Side-chain swaps in a minibinder for a MarR family regulator

The target is a MarR family winged helix-turn-helix transcriptional regulator from Altererythrobacter.

Target sequence: MKAGADNIPRKTRLRLGSLIHDVSRLRRTVADRAMREYEITWAQGWMLLHLDNHEGEMRQVDLAVILDIGTVALGTQIDRLEERGLVERRADPGDRRSKHLFLTQAGEQKLAEILPAALELDGMMTEGFSAEELAETAAVLQRMKDRLVELDDGQRGS

Starting binder sequence: SIAEQIAYSLEMLIGSSSVTEAEREELREALRAIREALASPSGEVSRELRASARRLIFRLWMKL

In silico complex, binder last:
Amino acid sequence: MKAGADNIPRKTRLRLGSLIHDVSRLRRTVADRAMREYEITWAQGWMLLHLDNHEGEMRQVDLAVILDIGTVALGTQIDRLEERGLVERRADPGDRRSKHLFLTQAGEQKLAEILPAALELDGMMTEGFSAEELAETAAVLQRMKDRLVELDDGQRGS
Amino acid sequence: SIAEQIAYSLEMLIGSSSVTEAEREELREALRAIREALASPSGEVSRELRASARRLIFRLWMKL
């Protein structure tokens, strides 16, 4: 029953989980620090990127699904972005519950400003690794992600 | 300017070892289009061209 797990020390599995957590947390911390000079958080920049990728408009509920966060938490962040003029909400007159988010020209400007910094940060994080190392790491992480999605799907059906 | 910042981002990806030659050529084509618009008498780069270039950057960046 433990054929795969028996070949991997328990300490190695615990270390792997800790590293995944630490890399994710530290990448966000470093990214937020880098974004400070642009007066935006990494999460807010990420929201602008996804909105832009949907041709500059999308429903708020769809963005919440893409970002895997609660609709209340997203609404709070959208309020802040709208106050700064980076996005705007437009209601459909025929469906008042369907709010559409639009990227403004100021939002486009902000996104263009942060893109080089974001690309540079990822480049520094991966500096010195071979293409093969990065591809193998990404493949393993992708398989772990897929397995976790399956586990999550199996847990919600009751 | 927005267009110049986009051109810089395209150049960063073109120099990356993580994109294929086909992807690098896509990036060069987008960069050429941006540069040609900047060099035109108006100097204007359309919103559509800017958005298209950003989506290309995002797509290839997320692949990396």
């Amino acid at each position: 029953m433990k054929a795969g797990a028996d070949n991997i020390p328990r300490k190695t599995r615990l270390r792997l989980g800790s590293l995944i957590h630490d890399v994710s947390r530290l990448r966000r911390t470093v990214a937020d620090r880098a974004m400070r000079e642009y007066e935006i958080t990494w999460a807010q920049g990420w929201m602008l990127l996804h909105l832009d990728n949907h041709e500059g408009e999308m429903r708020q509920v769809d963005l919440a699904v893409i970002l895997d966060i609660g609709t209340v938490a997203l609404g709070t962040q959208i309020d802040r972005l709208e106050e700064r003029g980076l996005v705007e909400r437009r209601a459909d007159p025929g469906d008042r519950r369907s709010k559409h988010l639009f990227l403004t020209q100021a939002g486009e400007q902000k996104l263009a400003e942060i893109l080089p910094a974001a690309l540079e940060l990822d480049g520094m994080m991966t500096e010195g690794f071979s293409a093969e190392e990065l591809a193998e790491t990404a493949a393993v992480l992708q398989r772990m992600k897929d397995r976790l999605v399956e586990l999550d799907d199996g847990q919600r059906g009751s | 300017s927005i267009a110049e910042q986009i051109a810089y981002s395209l150049e960063m990806l073109i120099g990356s070892s993580s994109v294929t030659e086909a992807e690098r050529e896509e990036l060069r084509e987008a960069l050429r289009a941006i540069r040609e618009a900047l060099a035109s008498p108006s100097g204007e780069v359309s919103r559509e061209l800017r958005a298209s270039a950003r989506r290309l950057i995002f797509r290839l960046w997320m692949k990396l």

All structures and effects on binding here are a model's predictions, plausible guesses rather than measurements.

1. R54K and R55I alter the binder's third helix. Arg54 forms salt bridges with target Asp52 and Glu108 and packs against Glu108, Leu111 and Leu115, while Arg55 rests on target Asn53. Does this mutant lose or gain predicted affinity relative to the working design, here the starting sequence? It loses affinity, and no reliable pose emerges. Lysine keeps the charge but may not span two acids as arginine's broad tip can, though Ile55 could also be responsible.

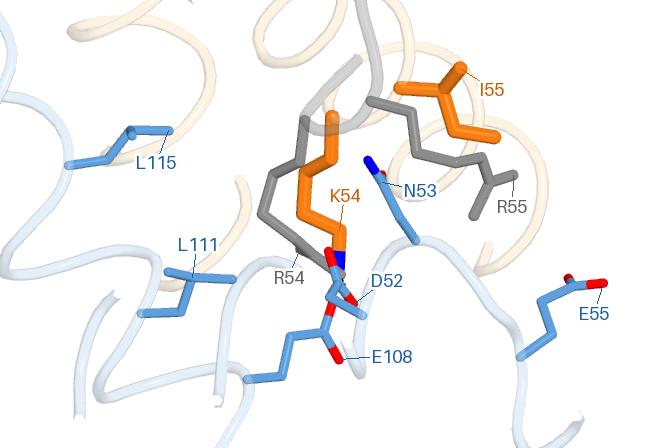
R54K and R55I near target Asp52, Asn53 and Glu108, with old side chains gray, new ones orange and target residues blue. Dashes in these pictures mark polar contacts in a single prediction; only those that persist from model to model count as bonds in the text.

2. Q5V replaces a first-helix glutamine lying against target Ala112 and Glu113, and R47E a third-helix arginine that grazes target Glu108. Should the pair be avoided? Yes, predicted binding drops, and the binder's placement becomes uncertain. Glu47 may repel Glu108, and valine is less suited to a helix than glutamine.

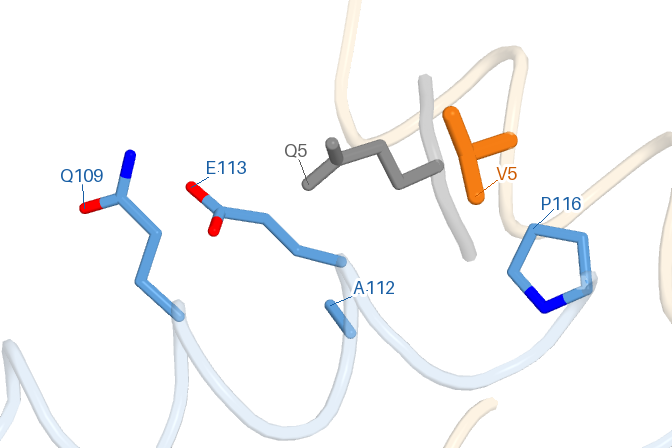
Q5V beside target Gln109, Ala112, Glu113 and Pro116.

3. Binder Leu13, in the first helix, packs against target Leu119, and Phe58, in the third, against target Leu49 and Asn53. Do L13P and F58R compromise binding? Yes, predicted binding is severely compromised, with no dependable pose. Proline probably disrupts the helix, while arginine brings charge to a partly greasy patch.

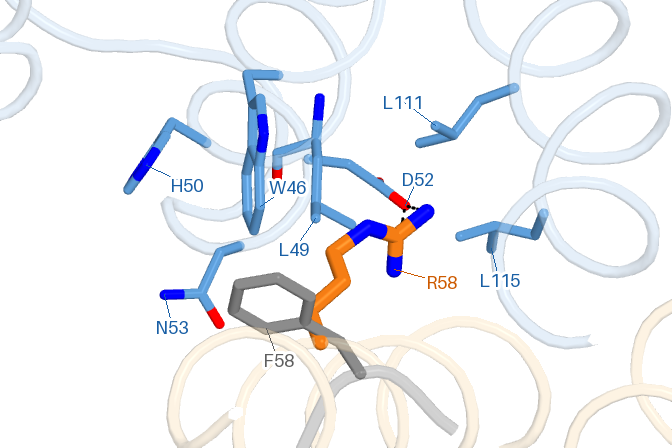
F58R among target Trp46, Leu49, His50 and Asn53.

4. This mutant combines I2S, Q5M and R47N. Near the binder's N-terminus, Ile2 contacts target Glu108, Gln109 and Ala112, and Gln5 contacts Ala112 and Glu113; Arg47 just reaches Glu108. Is affinity lost or gained? Neither, by the prediction, so the working design stays. Ser2 only brushes Gln109 and Ala112, Met5 settles on target Pro116, Asn47 has no lasting partner, and binder Arg50 loses its salt bridge to Glu108. These contacts may be dispensable, or the new methionine packing may compensate.

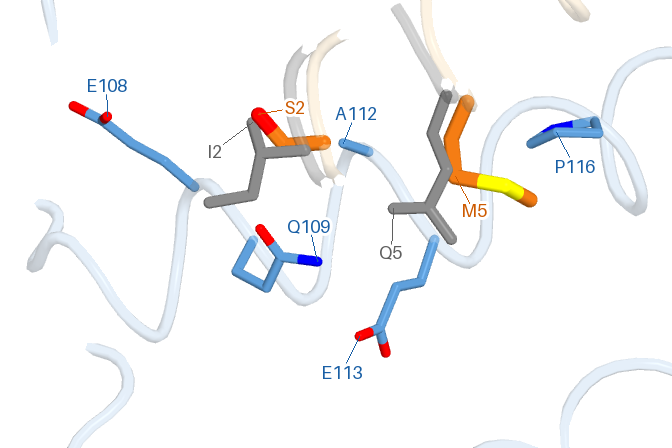
Q5M and I2S near target Gln109, Ala112 and Pro116.

5. I2V shortens the binder side chain on target Glu108, Gln109 and Ala112. R54Q replaces the arginine bridging Asp52 and Glu108, and R55G the one on Asn53. Are these swaps best avoided? Yes, modelled binding falls and the pose is unresolved. Neutral glutamine cannot form salt bridges, and glycine may loosen the third helix.

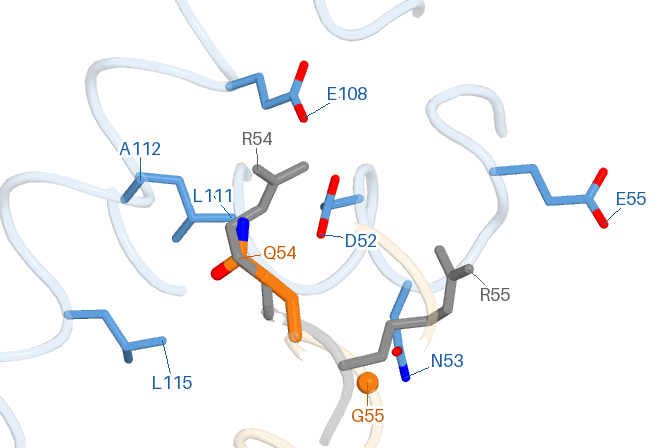
R54Q and R55G facing target Asp52, Asn53 and Glu108.

6. R54M replaces the same bridging arginine, and I57V trims a third-helix residue in light contact with target Leu115 and Leu119. Can you tell whether binding is compromised? It is, heavily, in the prediction, which finds no convincing pose. Methionine can imitate arginine's greasy stem but not its charge, a likely problem between two acids, although Val57 may contribute.

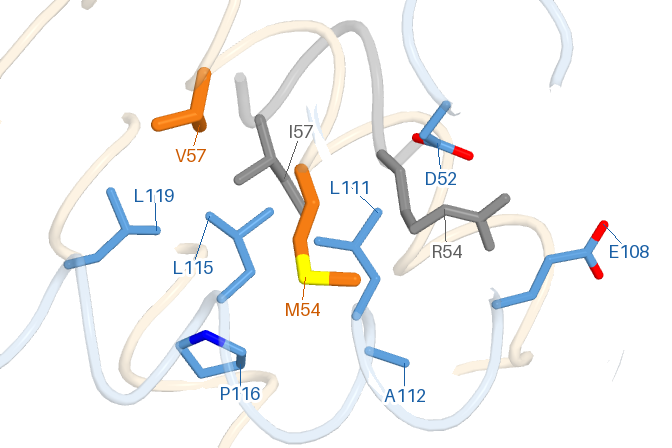
R54M and I57V near target Asp52, Glu108, Leu115 and Leu119.

7. Q5Y and L13F put rings on the binder's first helix, where Gln5 meets target Ala112 and Glu113 and Leu13 meets Leu119. Does the mutant lose or gain affinity? It is predicted to lose affinity, and it has no well-defined placement. Phenylalanine may fit poorly in leucine's space, but this pair alone cannot separate the two swaps.

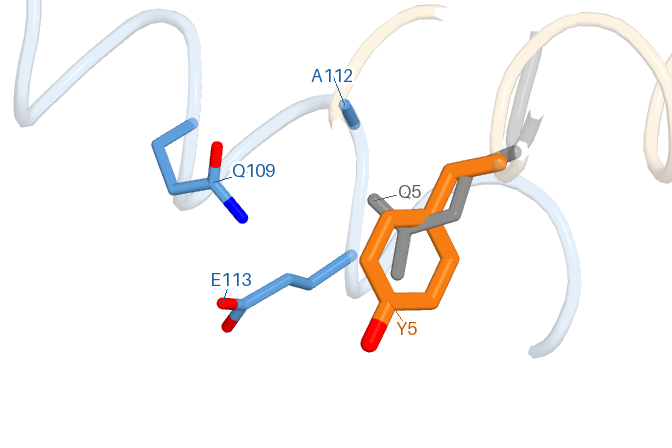
Q5Y alongside target Gln109, Ala112 and Glu113.

8. Binder Met12, in the first helix, covers target Pro116, Leu119 and Glu120, and Phe58 covers Leu49 and Asn53. Should M12W with F58L be avoided? Yes, computed binding drops. Trp12 keeps Leu119 and Glu120 and reaches Gly123 but leaves Pro116, while Leu58 keeps only Asn53. Each gives up a nonpolar partner, which plausibly explains the loss.

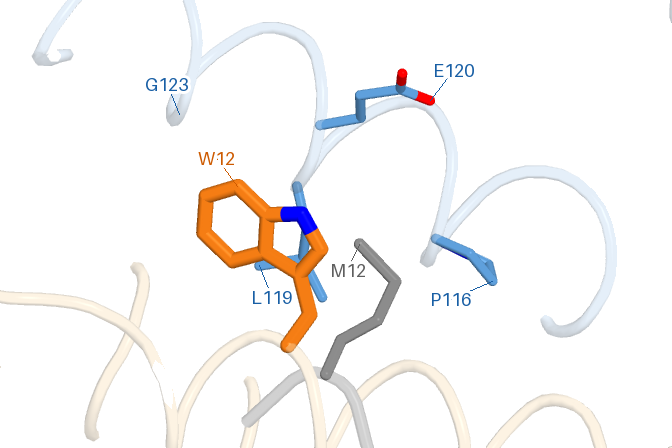
M12W over target Pro116, Leu119, Glu120 and Gly123.

9. Q5V again replaces the glutamine on target Ala112 and Glu113, now with S9P, one helical turn along, where the binder's serine skims target Leu115, Pro116 and Leu119. Is binding compromised? Yes, it is expected to weaken, and the model cannot place the binder with confidence. Proline lacks the backbone hydrogen a helix needs, and valine may add strain.

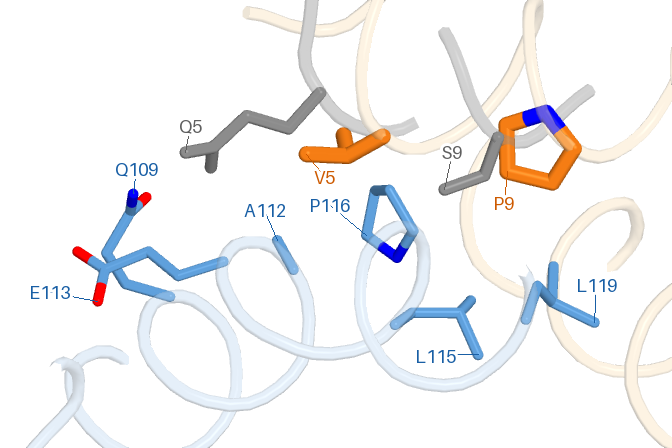
Q5V and S9P near target Ala112, Leu115, Pro116 and Leu119.

10. R47T, R54I and W61F all change the binder's third helix. Arg47 grazes target Glu108, and Arg54 bridges Asp52 and Glu108. Trp61 nestles among target Trp42, Leu49, Leu115, Ala118, Leu119 and Asp122, hydrogen-bonding to the last. Is affinity lost or gained? Much predicted affinity is lost, along with any reliable pose. Phenylalanine is smaller and lacks tryptophan's hydrogen-bond donor, and Ile54 cannot pair with acids, so two anchors probably suffer together.

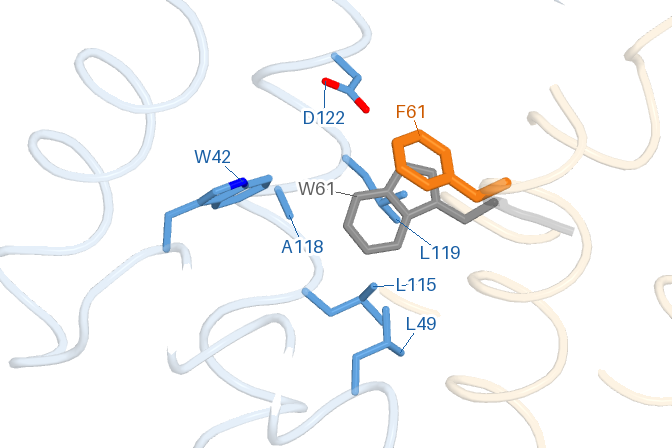
W61F among target Trp42, Leu49, Leu115, Ala118, Leu119 and Asp122.

11. On the binder's first helix, Q5Y replaces the glutamine against target Ala112 and Glu113, and Y8K the tyrosine against Pro116. Should this combination be avoided? No, it boosts predicted binding, and the mutant becomes the working design. Tyr5 and Lys8 keep their predecessors' partners, so the contacts do not explain the gain. A ring may cover Ala112 better, and lysine may suit this acidic helix. Tyr5 can evidently be accommodated, which casts suspicion on L13F in mutant 7.

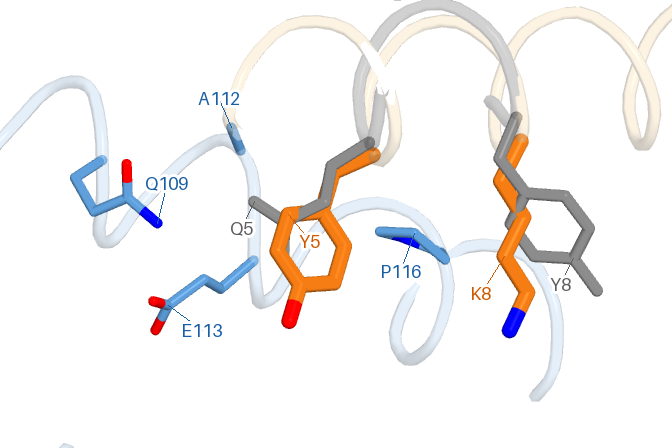
Q5Y and Y8K beside target Ala112, Glu113 and Pro116.

12. The next mutant carries I2F, S9Y and R50M. Binder Ile2 lies on target Glu108, Gln109 and Ala112, Ser9 skims Leu115, Pro116 and Leu119, and third-helix Arg50 forms a salt bridge with Glu108. Do these swaps compromise binding? Yes, modelled binding falls sharply, leaving no trustworthy pose. Mutant 4 managed without the Arg50 bridge, so crowding by the new rings, particularly in serine's small space, seems the likelier cause.

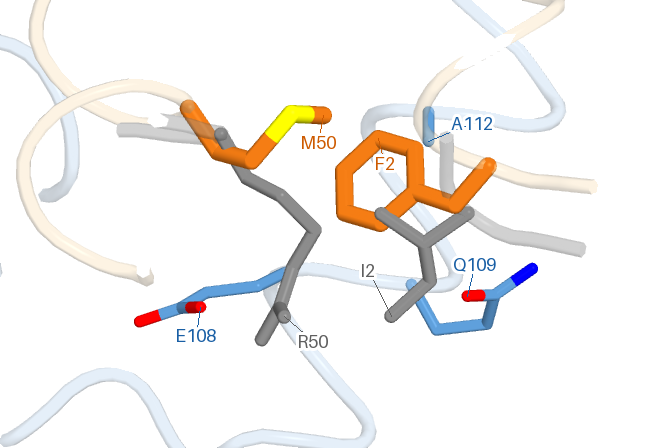
I2F and R50M near target Glu108, Gln109 and Ala112.

13. I6T changes a first-helix binder residue with no stable target contact, and R55K an arginine that now only brushes target Asp52 and Asn53. Does the mutant lose or gain affinity relative to the working design? It gains predicted affinity, and both swaps carry forward. Thr6 lightly touches target Ala112, while Lys55 forms a salt bridge with Glu55 in a target loop. That charge pair is a plausible reason, though threonine may help too.

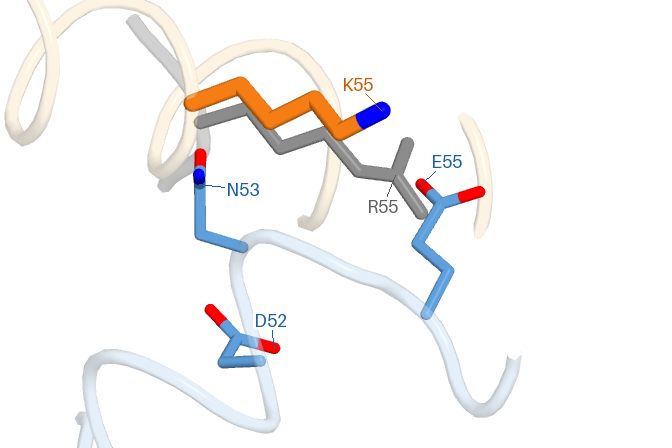
R55K facing target Asp52, Asn53 and Glu55.

14. Y5N replaces the binder's ring on target Ala112 and Glu113, and T6I restores isoleucine where threonine brushes Ala112. Should these be avoided? Yes, predicted binding declines. Asn5 contacts Ala112 and Pro116, and Ile6 still only brushes Ala112. Elsewhere, binder Ile2 loses its packing on target Glu108, and Arg54 its packing on Leu115, suggesting that one or both swaps shift how the helices sit.

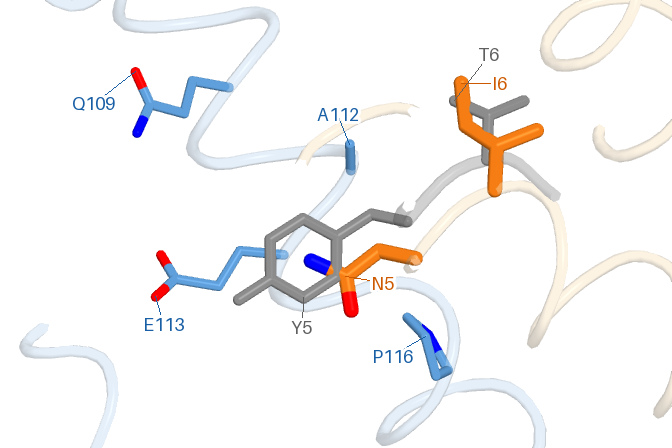
Y5N and T6I near target Ala112, Glu113 and Pro116.

15. Binder Arg50 pairs with target Glu108, and Arg54 pairs with Asp52 and Glu108 while leaning on Leu115. Do R50F and R54Q compromise binding? Yes, the predicted loss is large and the pose uncertain. Removing both positive charges probably leaves this acidic patch short of partners.

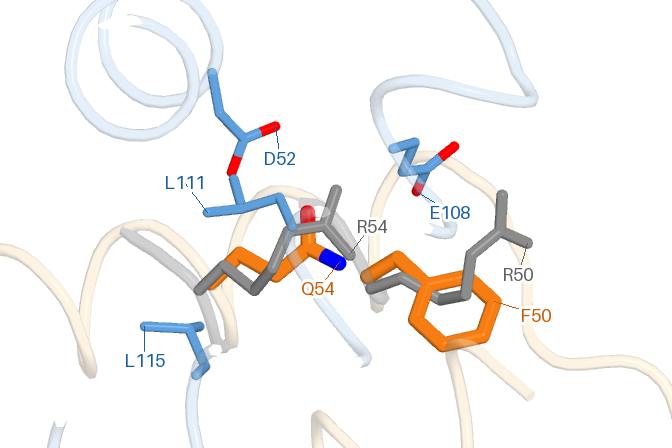
R54Q and R50F near target Asp52 and Glu108, with the mutant laid onto the earlier design's pose.

16. S16N and S18R lie in the loop after the binder's first helix, and E23D in its second helix. None of the old residues holds a lasting target contact. Is affinity lost or gained? The prediction is a gain, and all three swaps join the working design. Arg18 hydrogen-bonds to target Thr126, while Asn16 and Asp23 find no regular partner. Arginine's reach may extend the interface, although the other two could act through the binder's own shape.

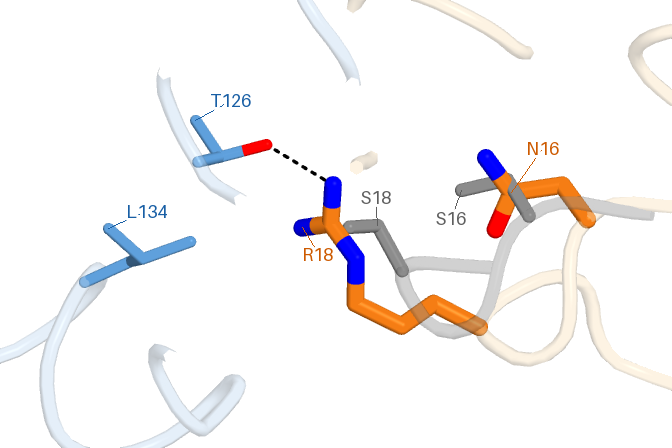
S18R and S16N near target Thr126 and Leu134.

17. In the working design, binder Arg47 now forms a salt bridge with target Glu108, and Phe58 packs against Leu49, His50 and Asn53. Should R47Q with F58N be avoided? Yes, computed binding drops steeply. Gln47 merely grazes Glu108. Asn58 keeps Leu49 and hydrogen-bonds to Asn53 but loses His50, and binder Ser9 and Ile57 stop packing on target Leu115. One hydrogen bond apparently cannot make up for the lost ring and charge pair.

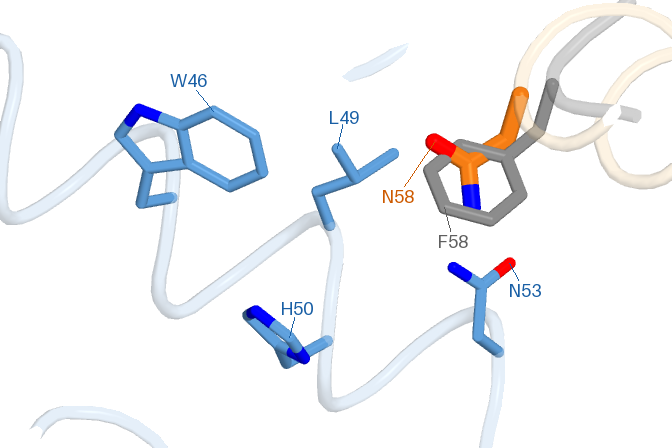
F58N among target Trp46, Leu49, His50 and Asn53.

18. This mutant combines S1T, I2R and I57Y. The binder's terminal Ser1 has no regular partner, Ile2 lies on target Glu108, Gln109 and Ala112, and Ile57 packs against Leu115. Is binding compromised? Yes, it is expected to be far weaker, and no clear pose results. Tyrosine may be too bulky beside Leu115, and arginine may fit position 2 poorly despite the nearby acid.

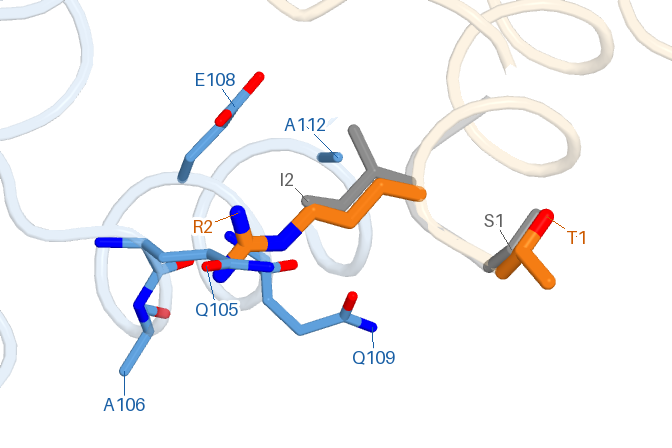
I2R and S1T near target Glu108, Gln109 and Ala112, with the mutant superimposed on the earlier design's pose.

19. L13S replaces the binder leucine on target Leu119, and I57L the isoleucine on Leu115. Does the mutant lose or gain affinity? It loses predicted affinity. Both new residues make only glancing contact with those leucines. Binder Arg18 gains a hydrogen bond to the backbone of target Phe129, but that seemingly does not repay the looser hydrophobic packing.

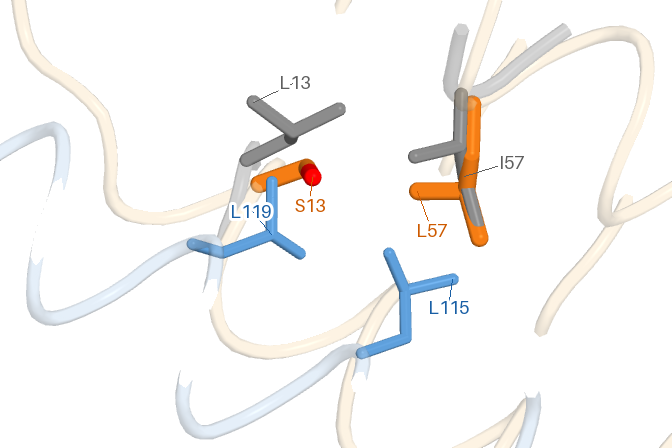
I57L and L13S beside target Leu115 and Leu119.

The best design overall is mutant 16, which carries Q5Y, I6T, Y8K, S16N, S18R, E23D and R55K. Its interface is confidently modelled, and it is predicted to bind far better than the starting design.

Final binder sequence: SIAEYTAKSLEMLIGNSRVTEADREELREALRAIREALASPSGEVSRELRASARKLIFRLWMKL

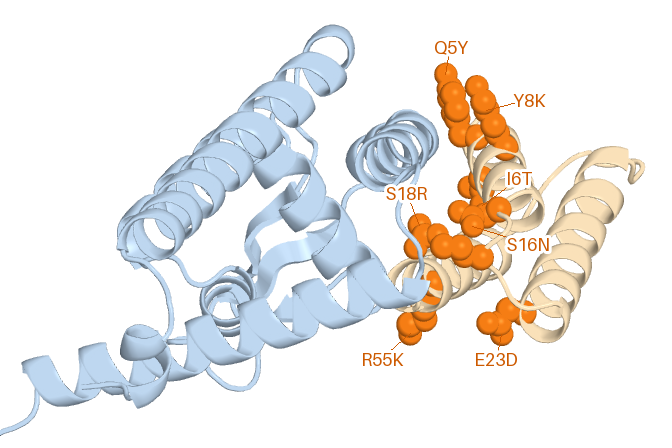
The whole final complex, with the target pale blue, the binder pale orange and side chains that differ from the start as orange spheres.

The predictions favor snug nonpolar packing along the target's Leu115, Pro116 and Leu119, supplied by small Ser9 and by Met12, Leu13 and Ile57. They favor binder Trp61 there too, hydrogen-bonded to target Asp122, and an aromatic ring at position 58 against target Leu49, His50 and Asn53. Binder Met62 covers target Trp46, though it is never varied.

The target's acids appear to want positive partners. Foremost is binder Arg54, between Asp52 and Glu108: every mutant replacing it fares worse, even with lysine. Binder Arg47 and Arg50 also pair with Glu108 but seem less essential. At the edges, the favored combinations include Tyr5 on target Ala112 and Glu113, Lys8 on Pro116, Lys55 toward Glu55 and Arg18 toward Thr126.

The predictions discourage prolines in the first helix, bulky rings at binder positions 9, 12, 13 and 57, smaller or polar replacements for the hydrophobic anchors, and removing positive charge from position 54. Because every mutant combines swaps, each single-position preference remains an inference.